# Mutational analysis of a minibinder against a glutamine ABC transporter

The target is a glutamine ABC transporter from Pasteurellaceae, possibly a single domain of it.

Target sequence: MNEQTYAMQLMKDCIPIFTVLADENRHLILKLLLDRGAMNVNQITEQLHLSRPAVSHHLKIMLQANAVSVEQIGKERFYRLAMKEEIEKIGKLVELMRQYCPSQSA

Starting binder and initial template: QSEEERLEAFQEFFVAFLRNEGYNLSDEQVKEFKEEFREVAEEEIEKAKENPFGGLLREFDLDIARGVAFVIVAKRLKARNQ

Predicted starting complex, target first:
């Protein structure tokens, strides 16, 4: 697989996480989880000006994109950040995209 | 690398990506895409510098902002073709 084909596959793999990051309310959710650790829907909703169903919808999108993971603890579902692999993919994509810059000295 | 050189690298890669996804972009359409991408990317970079999220993605904030800008512009392009 040549570098351009590999970079394009990485871009396809990163689109879901970029889509998560394109929404300001999802940024707020990510910030909460970063600062406070695992949270359930009620705890997240208390910190936002969104309805509980809207928060739940955002969490579903984030879960599907692997931006968060979820654990069932008793009756409650707790969400936490799970972006490590996605951040690594973004870093590799950026590294490969820099090869399009003509100013790099050999 | 300068910020302009990084912007140009992102523009060239994203044009190549769109062509591989089957977009038949004329030279005029490439120019329009690059202009819109620059505008949106500058907006997203400003948001990242203001850091309303407390530095959540500090290490790659500016380049992540460019990736976000691509998704925004690509969605607009898809909507215009529907």
């Amino acid at each position: 697989m040549n570098e351009q084909t590999y970079a394009m596959q990485l871009m396809k793999d990163c689109i879901p996480i970029f889509t998560v990051l394109a929404d300001e309310n999802r940024h707020l959710i990510l910030k909460l989880l970063l600062d406070r650790g695992a949270m359930n829907v009620n705890q997240i909703t208390e910190q936002l000006h969104l309805s509980r169903p809207a928060v739940s919808h955002h969490l579903k999108i984030m879960l599907q994109a692997n931006a968060v993971s979820v654990e069932q603890i008793g009756k409650e579902r707790f969400y936490r950040l799970a972006m490590k692999e996605e951040i690594e993919k973004i870093g590799k994509l950026v590294e490969l995209m820099r090869q399009y810059c003509p100013s790099q000295s050999a | 690398q300068s910020e302009e050189e990084r912007l140009e690298a992102f523009q060239e890669f994203f044009v190549a990506f769109l062509r591989n996804e089957g977009y038949n972009l004329s030279d005029e359409q490439v120019k329009e895409f690059k202009e819109e991408f620059r505008e949106v990317a500058e907006e997203e970079i400003e948001k990242a510098k203001e850091n309303p999220f407390g530095g959540l993605l500090r290490e790659f904030d500016l380049d992540i902002a460019r990736g976000v800008a691509f998704v925004i512009v690509a969605k607009r392009l898809k909507a215009r073709n529907q």

All structures and outcomes below are computed predictions, and none has been tested experimentally.

Round 1. F10K/K75Q is predicted to be unfavorable for binding, and the template is unchanged. Phe10, in the binder's first helix, rests against target Met97, whereas Lys10 finds no lasting partner. Binder position 75, in the third helix, only grazes target Thr19 as either Lys or Gln. Loss of the hydrophobic contact is a plausible cause, although the two mutations are not separated.

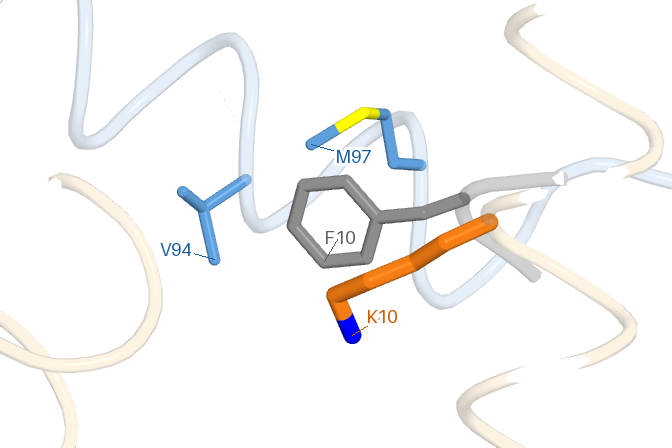
F10K near target Val94 and Met97, with the old side chain in gray, the new one in orange and target residues in blue. In every panel, a dashed line is a polar contact in that particular model; the text follows the consensus of the predictions, so the two can differ.

Round 2. In this binder, F70H reduces predicted binding and is discarded. His70, in the third helix, still meets target Met11, but the binder's loop residues Leu56 and Leu57 lose target Leu34 and Leu21, respectively. The smaller, more polar imidazole is probably a poorer partner for methionine than a phenyl ring.

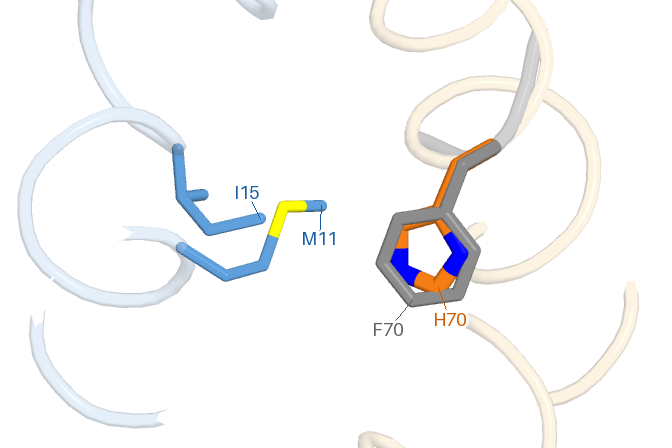
F70H with target Met11 and Ile15.

Round 3. The model estimates that E5F does not appreciably change binding, so the template stands. Glu5, early in the first helix, lies against target Ser103, and Phe5 lies against target Cys101 instead. An aromatic ring appears to offer no advantage at this edge of the site.

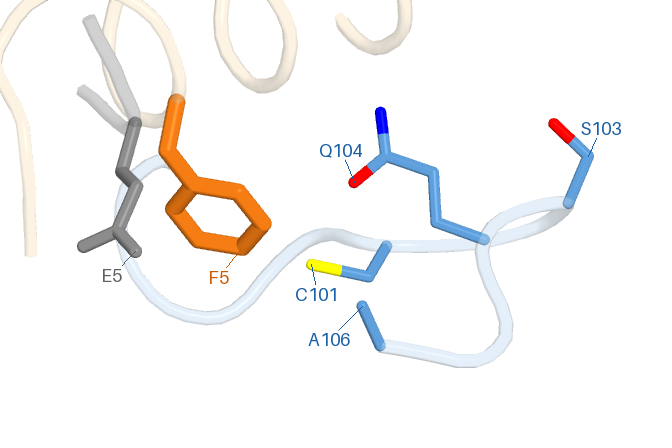
E5F with target Cys101, Ser103, Gln104 and Ala106.

Round 4. The modelled interaction of the L56F/D63F variant roughly keeps the strength of the template, which is retained. Asp63, in the third helix, contacts target Val94, while Phe63 also reaches Phe18, Ile90, Leu93 and Met97. In the binder's loop, Phe56 gives up the contacts that Leu56 makes with target Leu30 and Leu34, and binder Phe13 loses target Leu93. Gains and losses may cancel here.

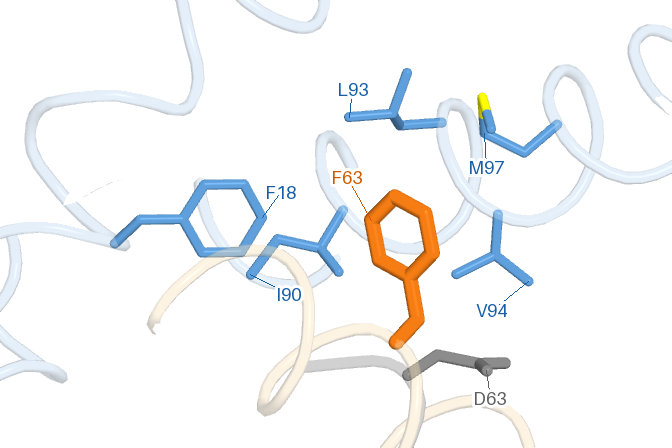
D63F with target Phe18, Ile90, Leu93, Val94 and Met97.

Round 5. The model suggests that E5P/F10E leaves affinity about where it was, and neither mutation is kept. Pro5 lets go of target Ser103, while Glu10 maintains the contact with target Met97, presumably through its methylene groups. At least in this pairing, binder position 10 does not require a ring.

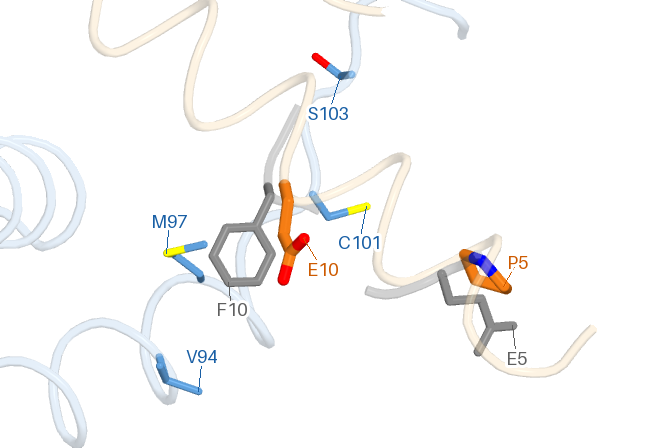
E5P/F10E with target Val94, Met97, Cys101 and Ser103.

Round 6. Predicted affinity for Q1M is improved, and this variant becomes the template. At the binder's N-terminus, Gln1 brushes target Arg98, Cys101 and Gln104, whereas Met1 brushes only Arg98. Binder Phe60 gains a contact with target Val94. The faint contacts of position 1 do not explain the improvement, which may reflect a small adjustment in how the binder sits.

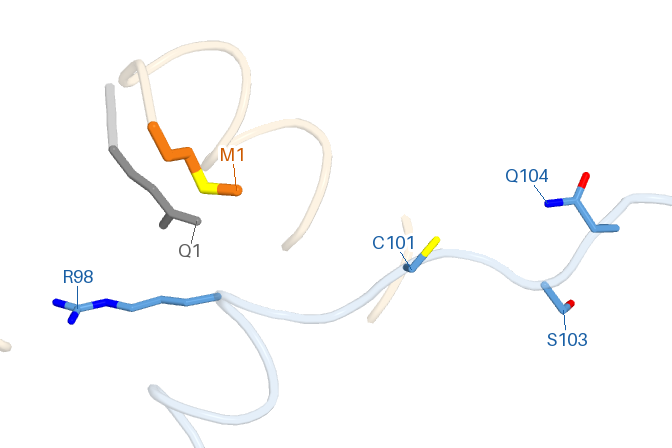
Q1M with target Arg98, Cys101, Ser103 and Gln104.

Round 7. F10Q/F53L is computed to be unfavorable and is not adopted. In the template, binder Phe10 contacts target Met97 and Arg98, but Gln10 only skims Met97. In the loop, Phe53 lies against target His27 and Leu30, and Leu53 shifts to Leu30 and Lys31. As in round 1, a weakened contact between position 10 and Met97 accompanies the decline, though either mutation could contribute.

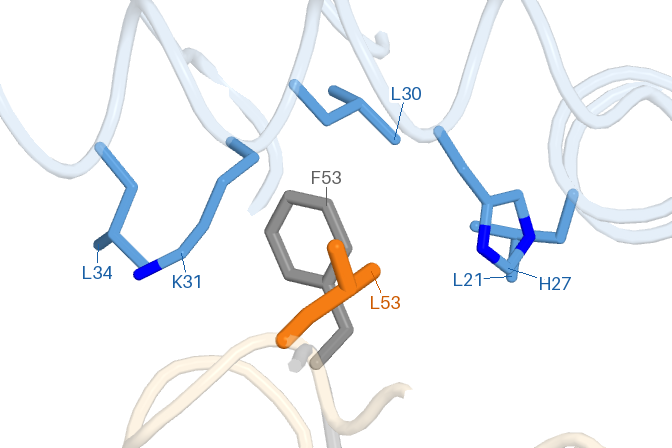
F53L with target Leu21, His27, Leu30, Lys31 and Leu34.

Round 8. In this binder, F70M/L77A does not noticeably alter predicted binding, so the template stays. Met70 preserves the contact with target Met11 and adds Met97, while binder Phe14 loses both. Binder position 77, in the third helix, is off the interface as Leu or Ala. Together with round 2, this suggests that position 70 needs hydrophobic character more than aromaticity.

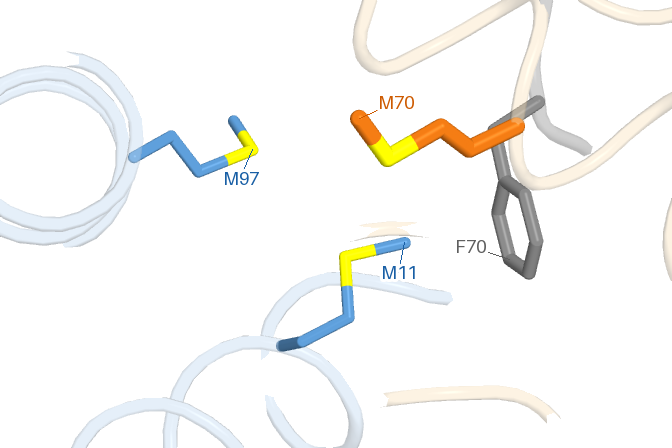
F70M with target Met11 and Met97.

Round 9. The model estimates that D63N/F70R greatly diminishes binding, and the pair is rejected. In the template, binder Asp63 contacts target Val94 and forms a salt bridge with Arg98, while binder Phe70 covers target Met11. The variant cannot be placed reliably on the target, so its contacts are unknown. Removing the salt bridge and bringing a charge to a hydrophobic surface could each be costly.

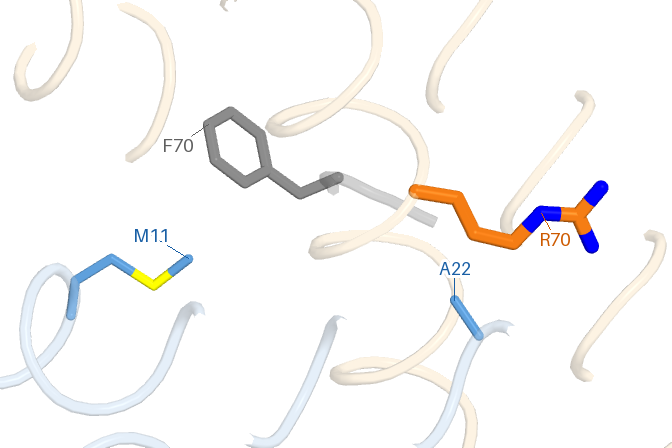
F70R with target Met11 and Ala22, with the variant laid onto the earlier design's pose.

Round 10. The E50K/F53L variant is predicted to gain strength over the template and replaces it. Binder position 50, in the second helix, has no persistent target contact as Glu or Lys. Leu53 trades the firmer contacts of Phe53 with target His27 and Leu30 for light ones spread over Leu21, His27, Leu30, Lys31 and Leu34. Binder Leu56 gains target Leu81 and binder Arg58 gains target Ile87, while the salt bridge from binder Lys47 to target Glu24 drops out. The loop may settle more favorably, but F53L is also part of the weaker round 7 variant and cannot be credited alone.

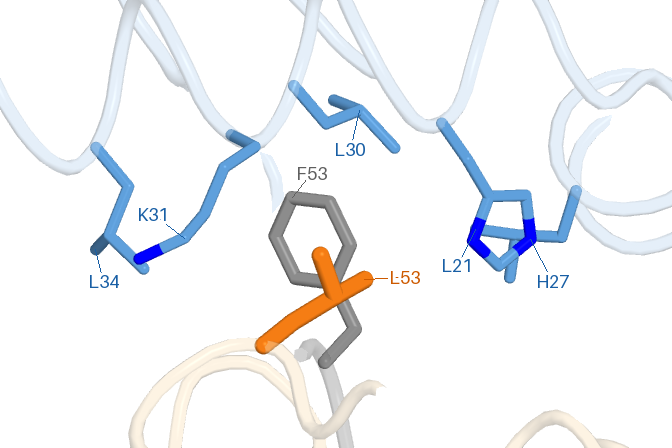
F53L with target Leu21, His27, Leu30, Lys31 and Leu34.

Round 11. The model suggests that E3Q leaves affinity lower than before, and Glu3 is retained. Neither side chain at this first-helix position holds a contact with the target, and binder Phe10 even gains target Arg98. The contacts do not account for the decline. An effect on overall charge or helix stability is possible.

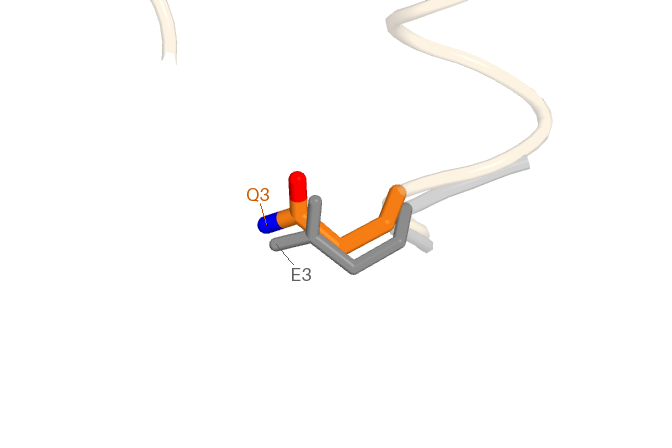
E3Q, with no target residue close enough to be drawn.

Round 12. Predicted affinity for D61E/V68A is improved, and both mutations enter the template. Both lie in the third helix, where position 61 stays off the target. Val68 contacts target Phe18, Leu21 and Ala22, while Ala68 contacts only Ala22. In the binder's first helix, Glu5 and Ala9 gain target Cys101 and Glu8 gains Pro102, although binder Asp63 loses its salt bridge to target Arg98. The smaller side chain may let the binder sit differently, and Glu and Ala favor helices more than Asp and Val do, but neither mutation is tested alone.

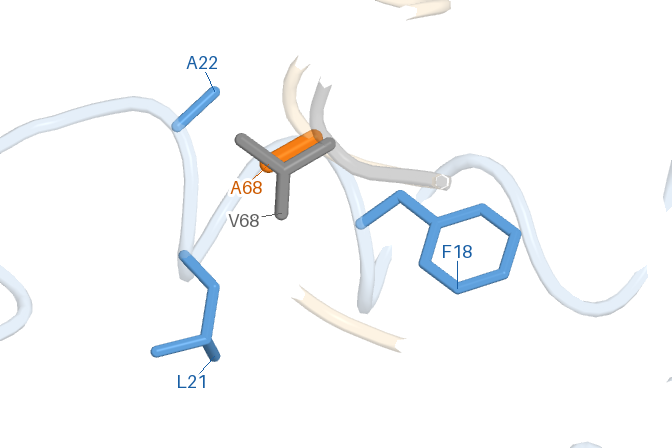
V68A with target Phe18, Leu21 and Ala22.

Round 13. E5D has essentially no predicted effect on binding and is not carried forward. Asp5 touches target Cys101 just as Glu5 does. With rounds 3 and 5, this suggests that binder position 5 is largely indifferent to side-chain size and charge.

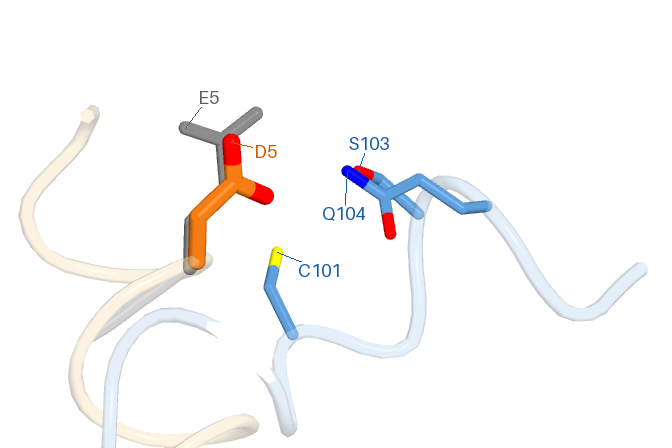
E5D with target Cys101, Ser103 and Gln104.

Round 14. In this binder, F10I/D63F sharply reduces predicted binding and is discarded. Ile10 keeps the contact with target Met97, and Phe63 extends from target Val94 to Phe18, Leu93 and Met97. However, binder Met1 and Glu5 lose target Arg98 and Cys101, respectively. The new side chains may crowd Met97 and displace the start of the first helix. D63F is tolerated in round 4, so the partner mutation or the changed template probably matters.

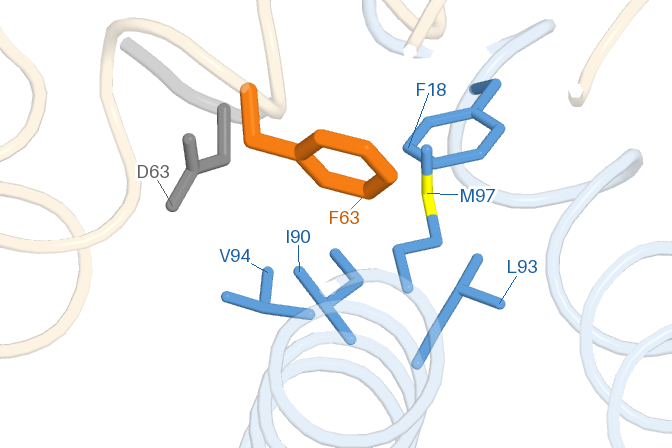
D63F with target Phe18, Ile90, Leu93, Val94 and Met97.

Round 15. The model estimates that D63Q greatly diminishes binding, so Asp63 remains. Gln63 still contacts target Val94, but binder Met1 loses target Arg98 and binder Leu56 loses target Leu81 and Met83. This single mutation shows that position 63 is sensitive in the current template. A broken salt bridge is not an evident cause, since this template already lacks the one to Arg98, and the local contacts leave the size of the drop unexplained.

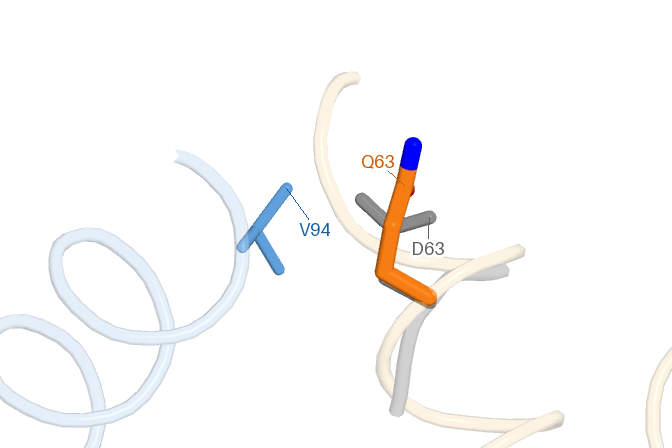
D63Q with target Val94.

Round 16. The modelled interaction of the F60Y variant loses strength against the template, which is kept. Phe60, in the loop just before the third helix, lies on target Ile87, Ile90 and Gly91, and Tyr60 meets the same residues. The added hydroxyl may be poorly accommodated on this nonpolar surface.

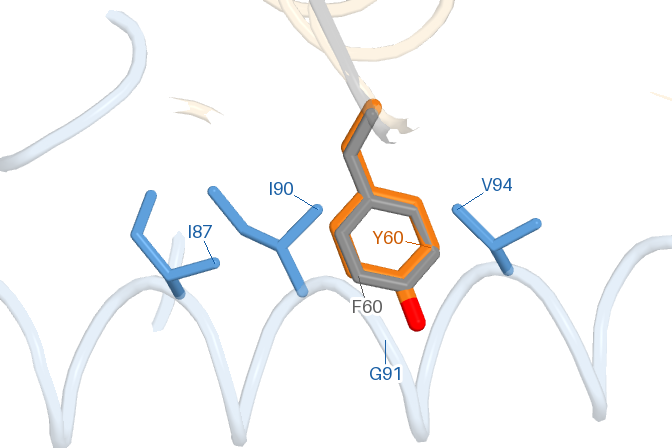
F60Y with target Ile87, Ile90, Gly91 and Val94.

Round 17. The model suggests that E8W/F60S leaves affinity far lower than before, and the pair is rejected. Trp8 loses the contact of Glu8 with target Pro102, Ser60 no longer engages target Ile87, Ile90 or Gly91, and the binder shifts position. A small polar residue is unlikely to replace the buried surface of Phe60, although E8W may share responsibility.

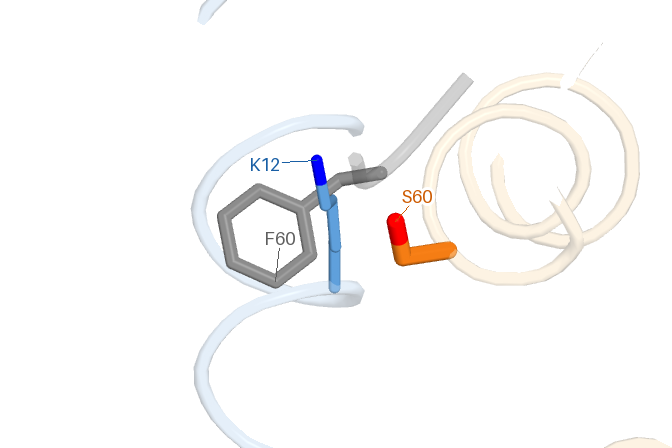
F60S with target Lys12, with the old binder laid onto the new pose.

Round 18. Predicted affinity for P52M/F60M is compromised, and the template is unchanged. Met60 retains target Ile87, Ile90 and Gly91, while Met52 loses the light touch of Pro52 on target Lys31. Nearby, binder Asn51 loses a backbone hydrogen bond to target His27, and binder Leu53 and Leu57 lose target His27 and Met83, respectively. Removing proline may loosen the loop, or flexible methionine may fit less well than the phenyl ring.

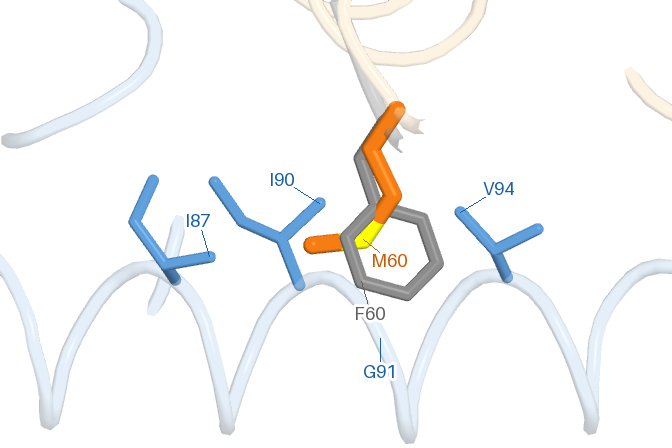
F60M with target Ile87, Ile90, Gly91 and Val94.

The best design is the round 12 template, which carries Q1M/E50K/F53L/D61E/V68A. It is predicted to bind far better than the starting binder, and its interface is modelled with confidence.

Final sequence: MSEEERLEAFQEFFVAFLRNEGYNLSDEQVKEFKEEFREVAEEEIEKAKKNPLGGLLREFELDIARGAAFVIVAKRLKARNQ

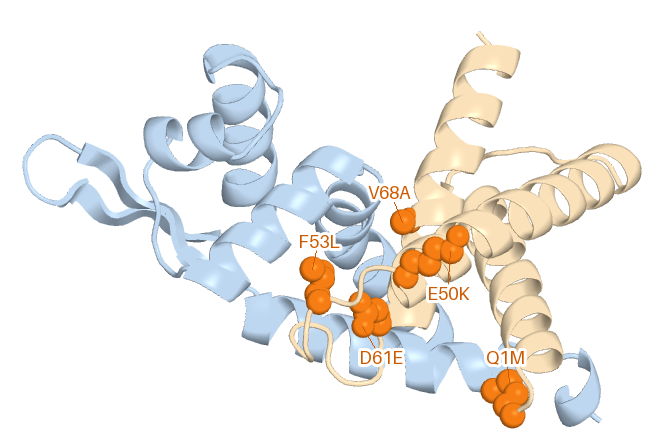
The final complex, with the target in pale blue, the binder in pale orange and the side chains that differ from the start as orange spheres.

The predictions favor a largely hydrophobic interface. Binder Phe10, Phe13, Phe14 and Phe17 cover a target surface that includes Met8, Met11, Ile15, Leu93 and Met97, although only Phe10 is varied here. Position 70 appears to need a hydrophobic side chain against target Met11, with Phe or Met serving. Position 60 does best with Phe against target Ile87, Ile90 and Gly91. Binder Ile64, Ala68, Val71 and Ile72 line the patch around target Phe18, Thr19, Leu21 and Ala22, where the small Ala68 is favored in combination with Glu61. In the loop, Leu53 is favored in combination with Lys50, and binder Leu56 and Leu57 reach target Met83.

Around this core, the final model places salt bridges from binder Glu21 and Lys47 to target Lys12 and Glu24, respectively. The predictions also favor Met1, Glu3 and Asp63 in the binder, for reasons the contacts do not establish, while position 5 is permissive. They argue against polar or basic residues at position 70, against Tyr or Ser at position 60, and against replacing Asp63 or Pro52, though several of these are tested only in pairs. They also caution against adding bulk simply to gain contacts, since neither Phe63 variant improves predicted binding.